# A minibinder against 8-oxo-dGTP diphosphatase

The target is an 8-oxo-dGTP diphosphatase from Desulfovibrionaceae, possibly one domain of the protein. The site consists of hydrophobic strand residues bordered by loops and a helix bearing charged side chains.

Target sequence: MRVVPVVAGILWRGDRFLAVCRPEGKPRAGAWEFPGGKVEPGETPEEALARELGEELGVRPLTASLWREVRHDYPELSVALRFYHVTRFEGEPFPHEGHGLAWMTRTEALALPFLEADLELVADLPDRP

Starting binder, 63 residues: MSELAKAAISLFERFEKKLEEEFPDFVKKLRKLMKESPDYEDATDYFLDFLITTPYDVSFMIP

Here is the predicted structure of the unmutated complex.
């Protein structure tokens, strides 16, 4: 069974977190999600999180803690998602890969078209990390 | 072709008819990417992104 590990970061600034909107050219363009991506061969999940946040947003996570793990087991492969609260980071988020960006509360996020994979997580978010 | 690409292709082939019925535009683009990329790298990434982001819509693939 092959497992595809994926990481995502929930960046917090007070009681708001950062969500990104998928740009044209990606599947589900226009959907909101947490920034992240696949773990590459030879990376730890934490290394992948730092790389993906750097590539997508130009930020470096300083304090990150694993919040949720979600797994989907398909017959020939599985996807394993790790969601991290990122409560300290360096840099100001900028859409280096063309994503829309918004700082939002949980209530605001529930009114947006988030990816299916992320919707239950949005509903379960605390008011602050 | 990588082991991940082989697994992804095998999974697609197993559910191809149902995927085409439920998500015809997705399958159309996936087939195009398969033709354009001899190593299936772009097609594999596209299919994996779909599996990662839409598990609820493809729950028929989960045992």

Every structure and binding outcome here comes from prediction, not measurement. Each mutant is made from, and compared with, the best design so far, called the reference. Residues belong to the binder unless marked as the target's.

## The charged rim and the binder's ends

Is the D45E, D57N, P63G mutant predicted to improve on the starting design? No, it is a step backward. E45 loses the salt bridge to target K38, and G63 gives up proline's packing against target P75. N57 replaces a like-charge pairing with target E116 by a hydrogen bond, but forfeits the salt bridge to target R28. Any of these losses could be responsible.

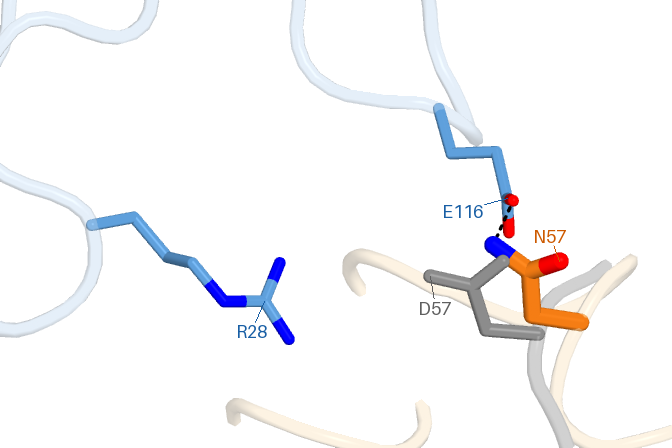
D57N near target R28 and E116, with the old side chain gray, the new one orange and target residues blue. Only one of the repeated predictions is pictured each time, with dashes for its possible hydrogen bonds; only those that persist from model to model count as bonds in the text.

Does the L4M, D57E, I62Q mutant represent an improvement in predicted binding? Yes, and it becomes the reference. M4 still rests on target R2 and V4, and Q62 on target Y74. E57 stays beside target E116 but loses the salt bridge to target R28. These contacts do not explain the gain.

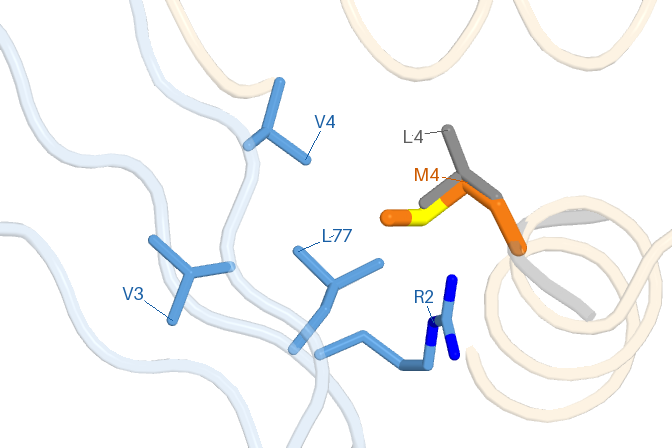
L4M beside target R2, V4 and L77.

## The helices facing the target's strands

Do A8E, F15R and L51M weaken predicted binding? Yes, greatly. E8 and R15 form salt bridges to target R2 and E76, respectively, but the F15 ring no longer covers target P75. M51 touches target Y74 and L77 without leucine's backbone hydrogen bond to the former. Exposed salt bridges may be poor compensation for a disturbed fit.

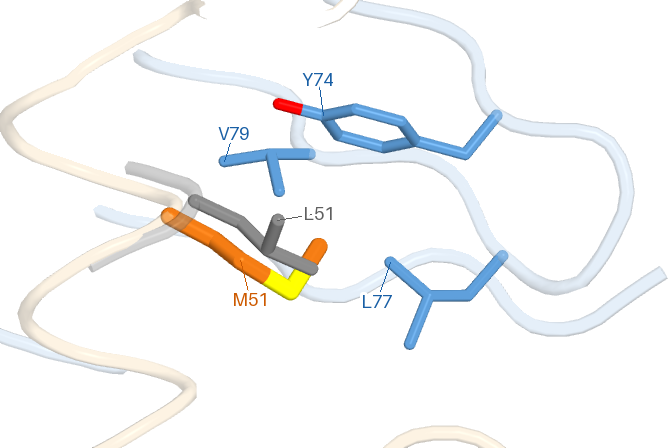
L51M beside target Y74, L77 and V79.

Is the E3P, L11K, T53E mutant a predicted upgrade or downgrade? A large downgrade, with no reliable placement on the target. In the reference, E3 touches target R2, L11 lies against target Y74, P75 and L77, and T53 meets target L115. Charges at the latter two hydrophobic contacts are plausibly costly, and proline may alter the start of the first helix.

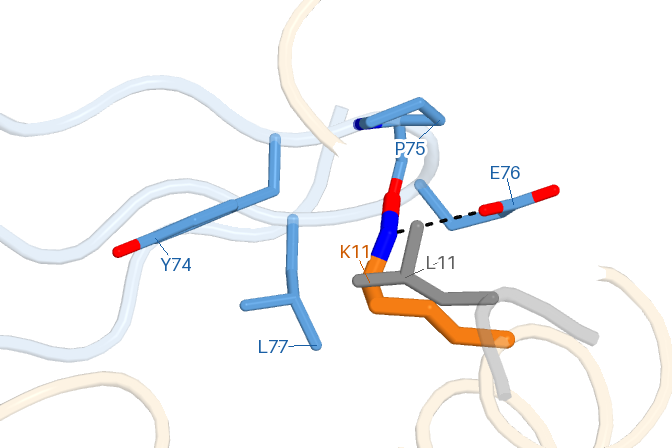
L11K with target Y74, P75, E76 and L77.

Is the L11M, D49Y, L51I mutant expected to improve on the reference? No, it is a long step backward. Y49 trades the salt bridge to target R22 for a hydrogen bond and packing. M11 shifts from target P75 to target E76, while I51 reaches target V79 but loses the backbone hydrogen bond to target Y74. The missing charge or the changed hydrophobic shapes could each matter.

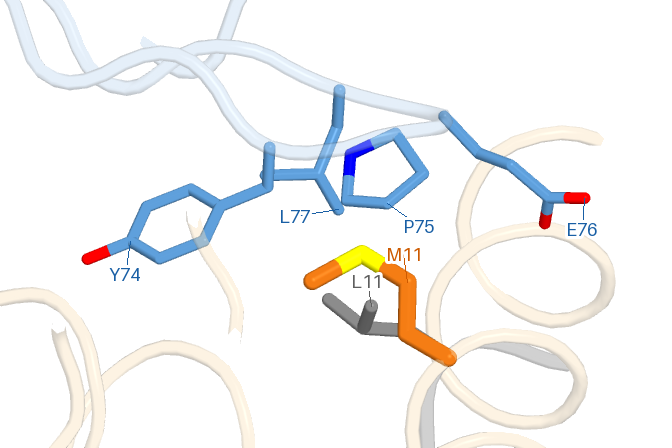
L11M with target Y74, P75, E76 and L77.

Does M4L alone improve predicted binding? No, it is about the same, and the reference keeps M4. Leucine retains contact with target R2 but not target V4. This reversal suggests that the earlier gain came from D57E, I62Q or both.

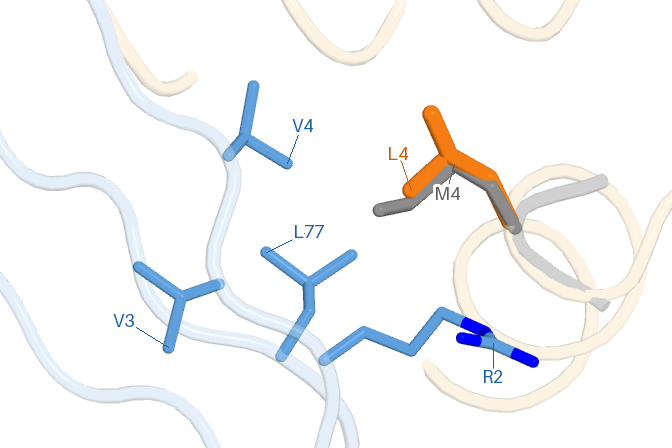
M4L beside target R2, V4 and L77.

Are A7E, D49N and L51R predicted to make the binder weaker? Yes, much weaker, and its position becomes uncertain. D49N removes the charge that pairs with target R22, and L51R puts a charge where leucine meets target Y74. A7E adds an acid near target R2 but also near target E76. Without a dependable structure, these remain possible causes only.

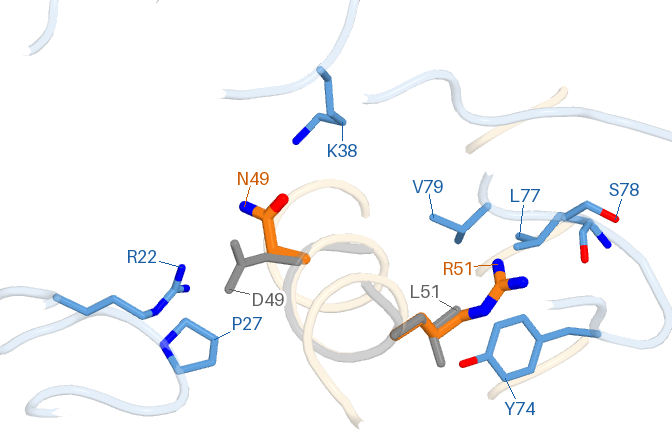
L51R and D49N laid onto the reference's pose, near target R22, P27, Y74 and L77.

For modelled binding, is the F50G, L51N, E57D mutant an upgrade or a downgrade? A severe downgrade, again without a trustworthy complex. F50 only grazes target P27, but glycine could destabilize the third helix, and asparagine offers target Y74 less hydrophobic surface than leucine does. E57D restores the starting residue beside target E116, so it seems less likely to explain so large a fall.

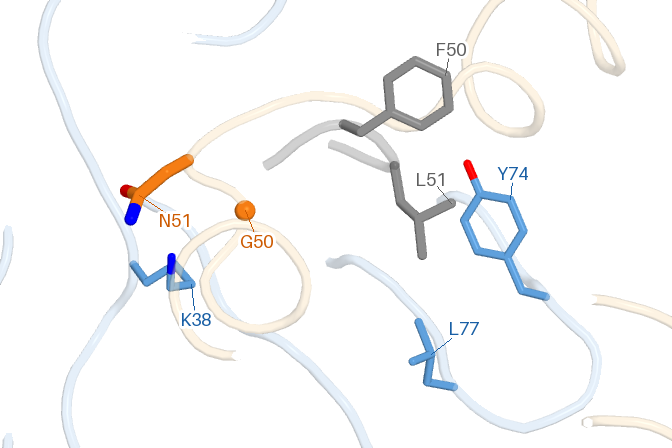
L51N and F50G laid onto the reference's pose, near target K38, Y74 and L77.

## The target's arginines and the surrounding surface

Is the M4L, K17E, T53V mutant predicted to improve on the reference? Yes, and all three edits carry forward. T53 packs only against target L115, whereas V53 also meets target R22 and R28. Nearby, E57 gains a salt bridge to target R28. Valine replaces threonine's hydroxyl with a methyl, which should suit leucine and the hydrocarbon stems of arginines. That is a plausible explanation, but T53V is not isolated: E17 makes no lasting contact, yet could act through charge or helix stability.

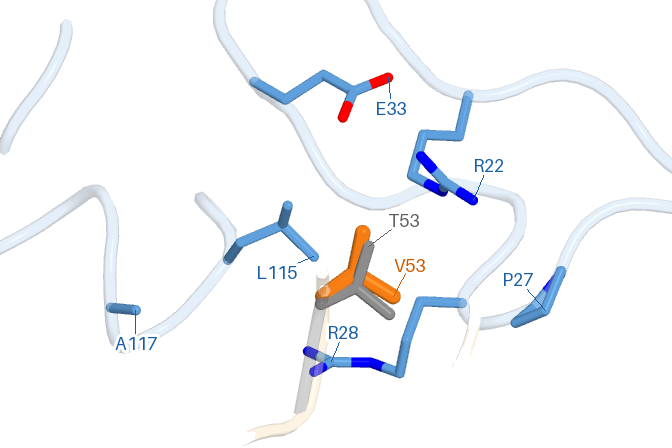
T53V among target R22, R28 and L115.

Does the K29L, L51E, Q62N mutant represent a gain in computed binding? No, a large regression. L29 cannot make lysine's hydrogen bond to the backbone of target G25. E51 leaves target Y74 and only brushes target V79, a hydrophobic setting that probably disfavors a carboxylate. The shorter N62 hydrogen-bonds to the backbone of target D73 instead of to target Y74.

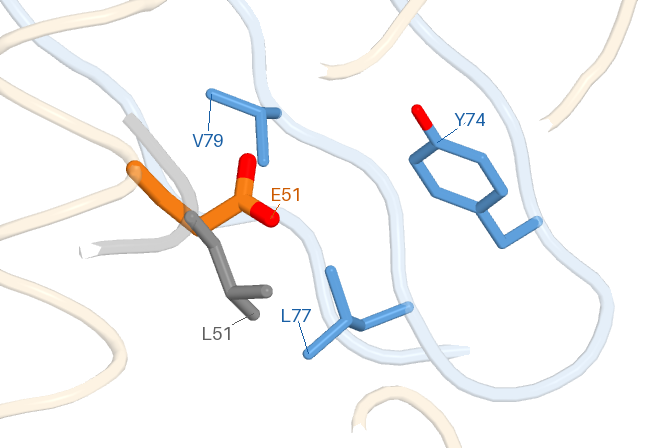
L51E beside target Y74, L77 and V79.

Do E3A, Y56H and E57Q weaken predicted binding? No, it is essentially unchanged, and the reference stands. A3 still touches target R2, and H56 preserves tyrosine's contacts, including a hydrogen bond to target E120. Q57 loses the salt bridge to target R28 but turns a like-charge pairing with target E116 into a hydrogen bond, so the effects may cancel.

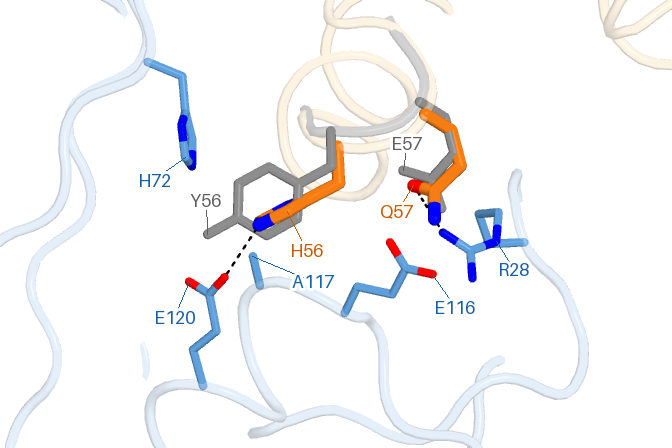
Y56H and E57Q near target R28, E116, A117 and E120.

Is the A5S, K18E, K28A mutant an expected upgrade or downgrade? Neither; it is a sideways move and is not kept. None of these positions holds a contact with the target before or after, which probably explains why even a charge reversal is tolerated.

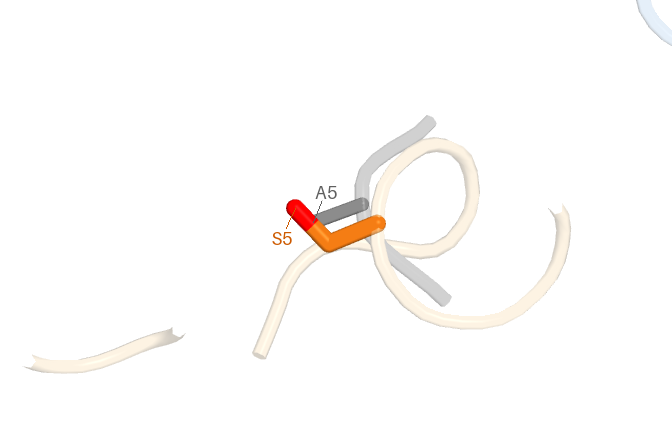
A5S, with no target residue close enough to draw.

## The binder's tail, central loop and adjoining helices

Is P63V predicted to be an improvement on the reference? Yes, and it is carried forward. Proline rests against target D73 and Y74. Valine keeps both contacts, adds target P75 and forms a backbone-to-backbone hydrogen bond with target D73. Unlike proline, it has a backbone NH to donate, which may help fasten the tail to the target's strand. The gain comes even though L51 loses its backbone hydrogen bond to target Y74.

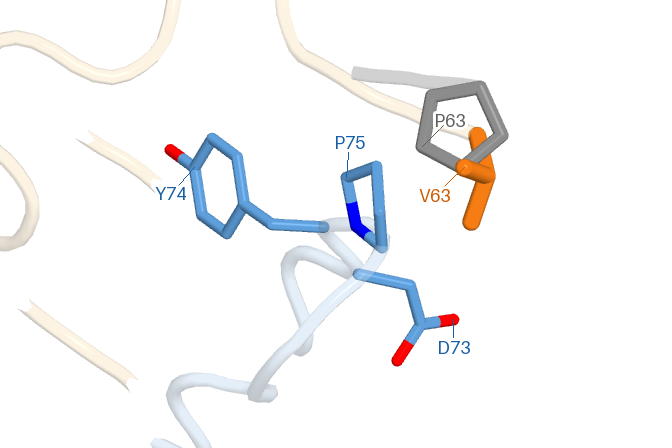
P63V beside target D73, Y74 and P75.

Does the L4K, L48F, V53A mutant improve predicted binding? No, it is a major regression, with no well-defined complex. Phenylalanine may be too bulky where L48 fits against target V4 and L77, and alanine too small to span target R22, R28 and L115. K4 also brings positive charge near target R2. Their shares cannot be separated.

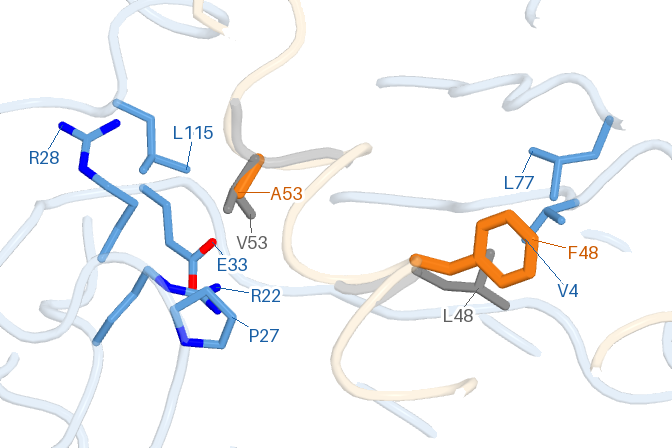
V53A and L48F laid onto the reference's pose, near target V4, R22, R28, L77 and L115.

Does P55N make this a weaker binder in the prediction? Yes, weaker. Proline sits against target H72 and A117. Asparagine gains a hydrogen bond to the histidine but loses the alanine contact, and V58 comes away from target Y74. This single edit suggests that proline's packing, or its stiffening of the loop, is worth more than the new bond.

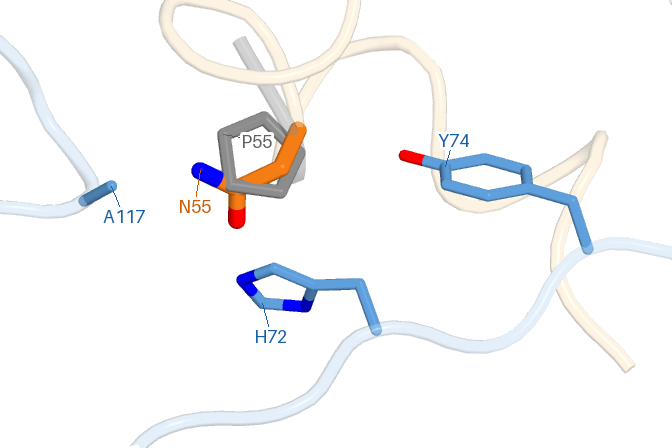
P55N near target H72, Y74 and A117.

For predicted binding, is Q62I an upgrade or a downgrade? A large downgrade. Glutamine both packs against target Y74 and hydrogen-bonds to it. Isoleucine touches target Y74 and P75, but its side chain cannot make that bond, and farther away L48 loses contact with target V4. The amide appears more useful here than extra hydrophobic surface, which supports a role for I62Q in the earlier gain.

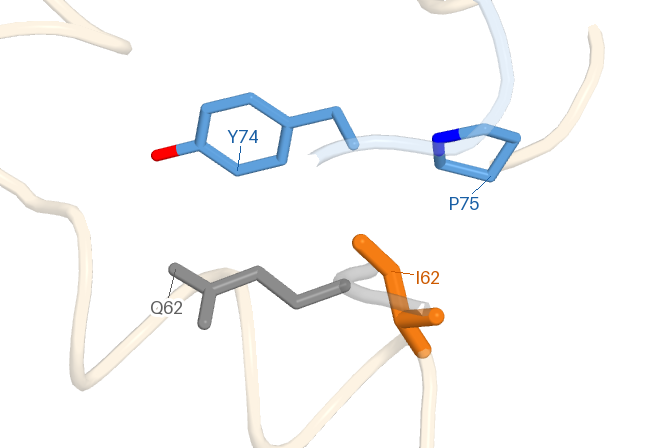
Q62I beside target Y74 and P75, with the old binder laid onto the new pose.

Is D42P expected to improve on the reference? No, the two are roughly equal, and D42 stays. Neither residue engages the target. Proline often disrupts helices, but may be tolerated this early in the third one.

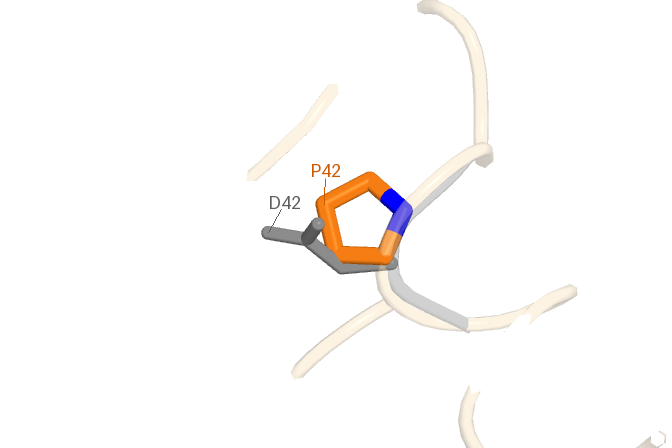
D42P, with no target residue near enough to show.

Does the L11V, L51M, V58Q mutant represent an improvement in modelled binding? No, a steep regression. V11 keeps leucine's partners, target Y74, E76 and L77, and M51 adds target L77, but Q58 loses valine's contact with target Y74. Packing around that ring may suffer, since touching the same partners need not mean fitting them equally well.

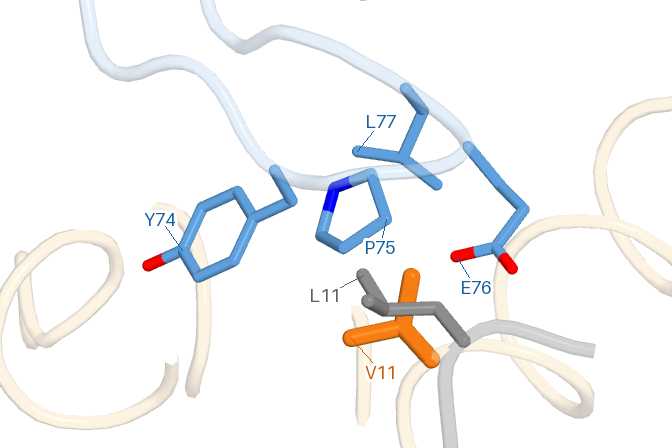
L11V with target Y74, P75, E76 and L77.

Are R14H, Y46R and F50Y predicted to weaken binding? Yes, sharply, and no dependable binding geometry emerges. Histidine is shorter than arginine and mostly neutral, so it is unlikely to preserve the R14 salt bridge to target E76. Y46 and F50 both lie against target P27, and the edits may disturb that packing, with R46 adding positive charge beside an already basic loop.

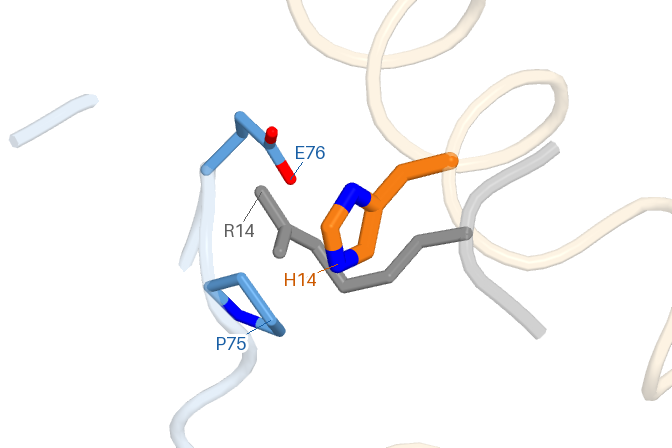
R14H beside target P75 and E76.

## The whole interface

The best design is the reference established by P63V, which is predicted to bind far better than the start. It carries K17E, T53V, D57E, I62Q and P63V, with position 4 back at leucine.

Final sequence: MSELAKAAISLFERFEEKLEEEFPDFVKKLRKLMKESPDYEDATDYFLDFLIVTPYEVSFMQV

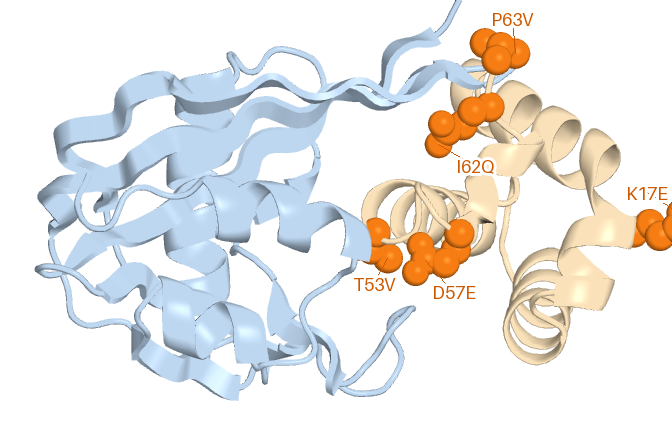
The final complex, with the target pale blue, the binder pale orange and side chains that differ from the start as orange spheres.

The clearest preferences come from single edits. The predictions favor glutamine over isoleucine at 62, where it hydrogen-bonds to target Y74; valine over proline at 63, where it pairs with the backbone of target D73; and proline over asparagine at 55, against target H72 and A117.

Combined edits suggest the rest. The predictions favor leucines at 11, 48 and 51 and valine at 58 over the patch formed by target V4, Y74 and L77, with valine at 53 against target R22, R28 and L115. They also favor keeping aromatic rings at 46 and 50 on target P27, an acid at 49 for target R22, and arginine at 14 for target E76.

The changes to avoid are putting charges into those hydrophobic contacts, removing those salt bridges and replacing L51. Every mutant lacking that leucine is predicted to bind far worse, although none changes it alone. Positions away from the target, such as 5, 18, 28 and 42, appear to leave more freedom.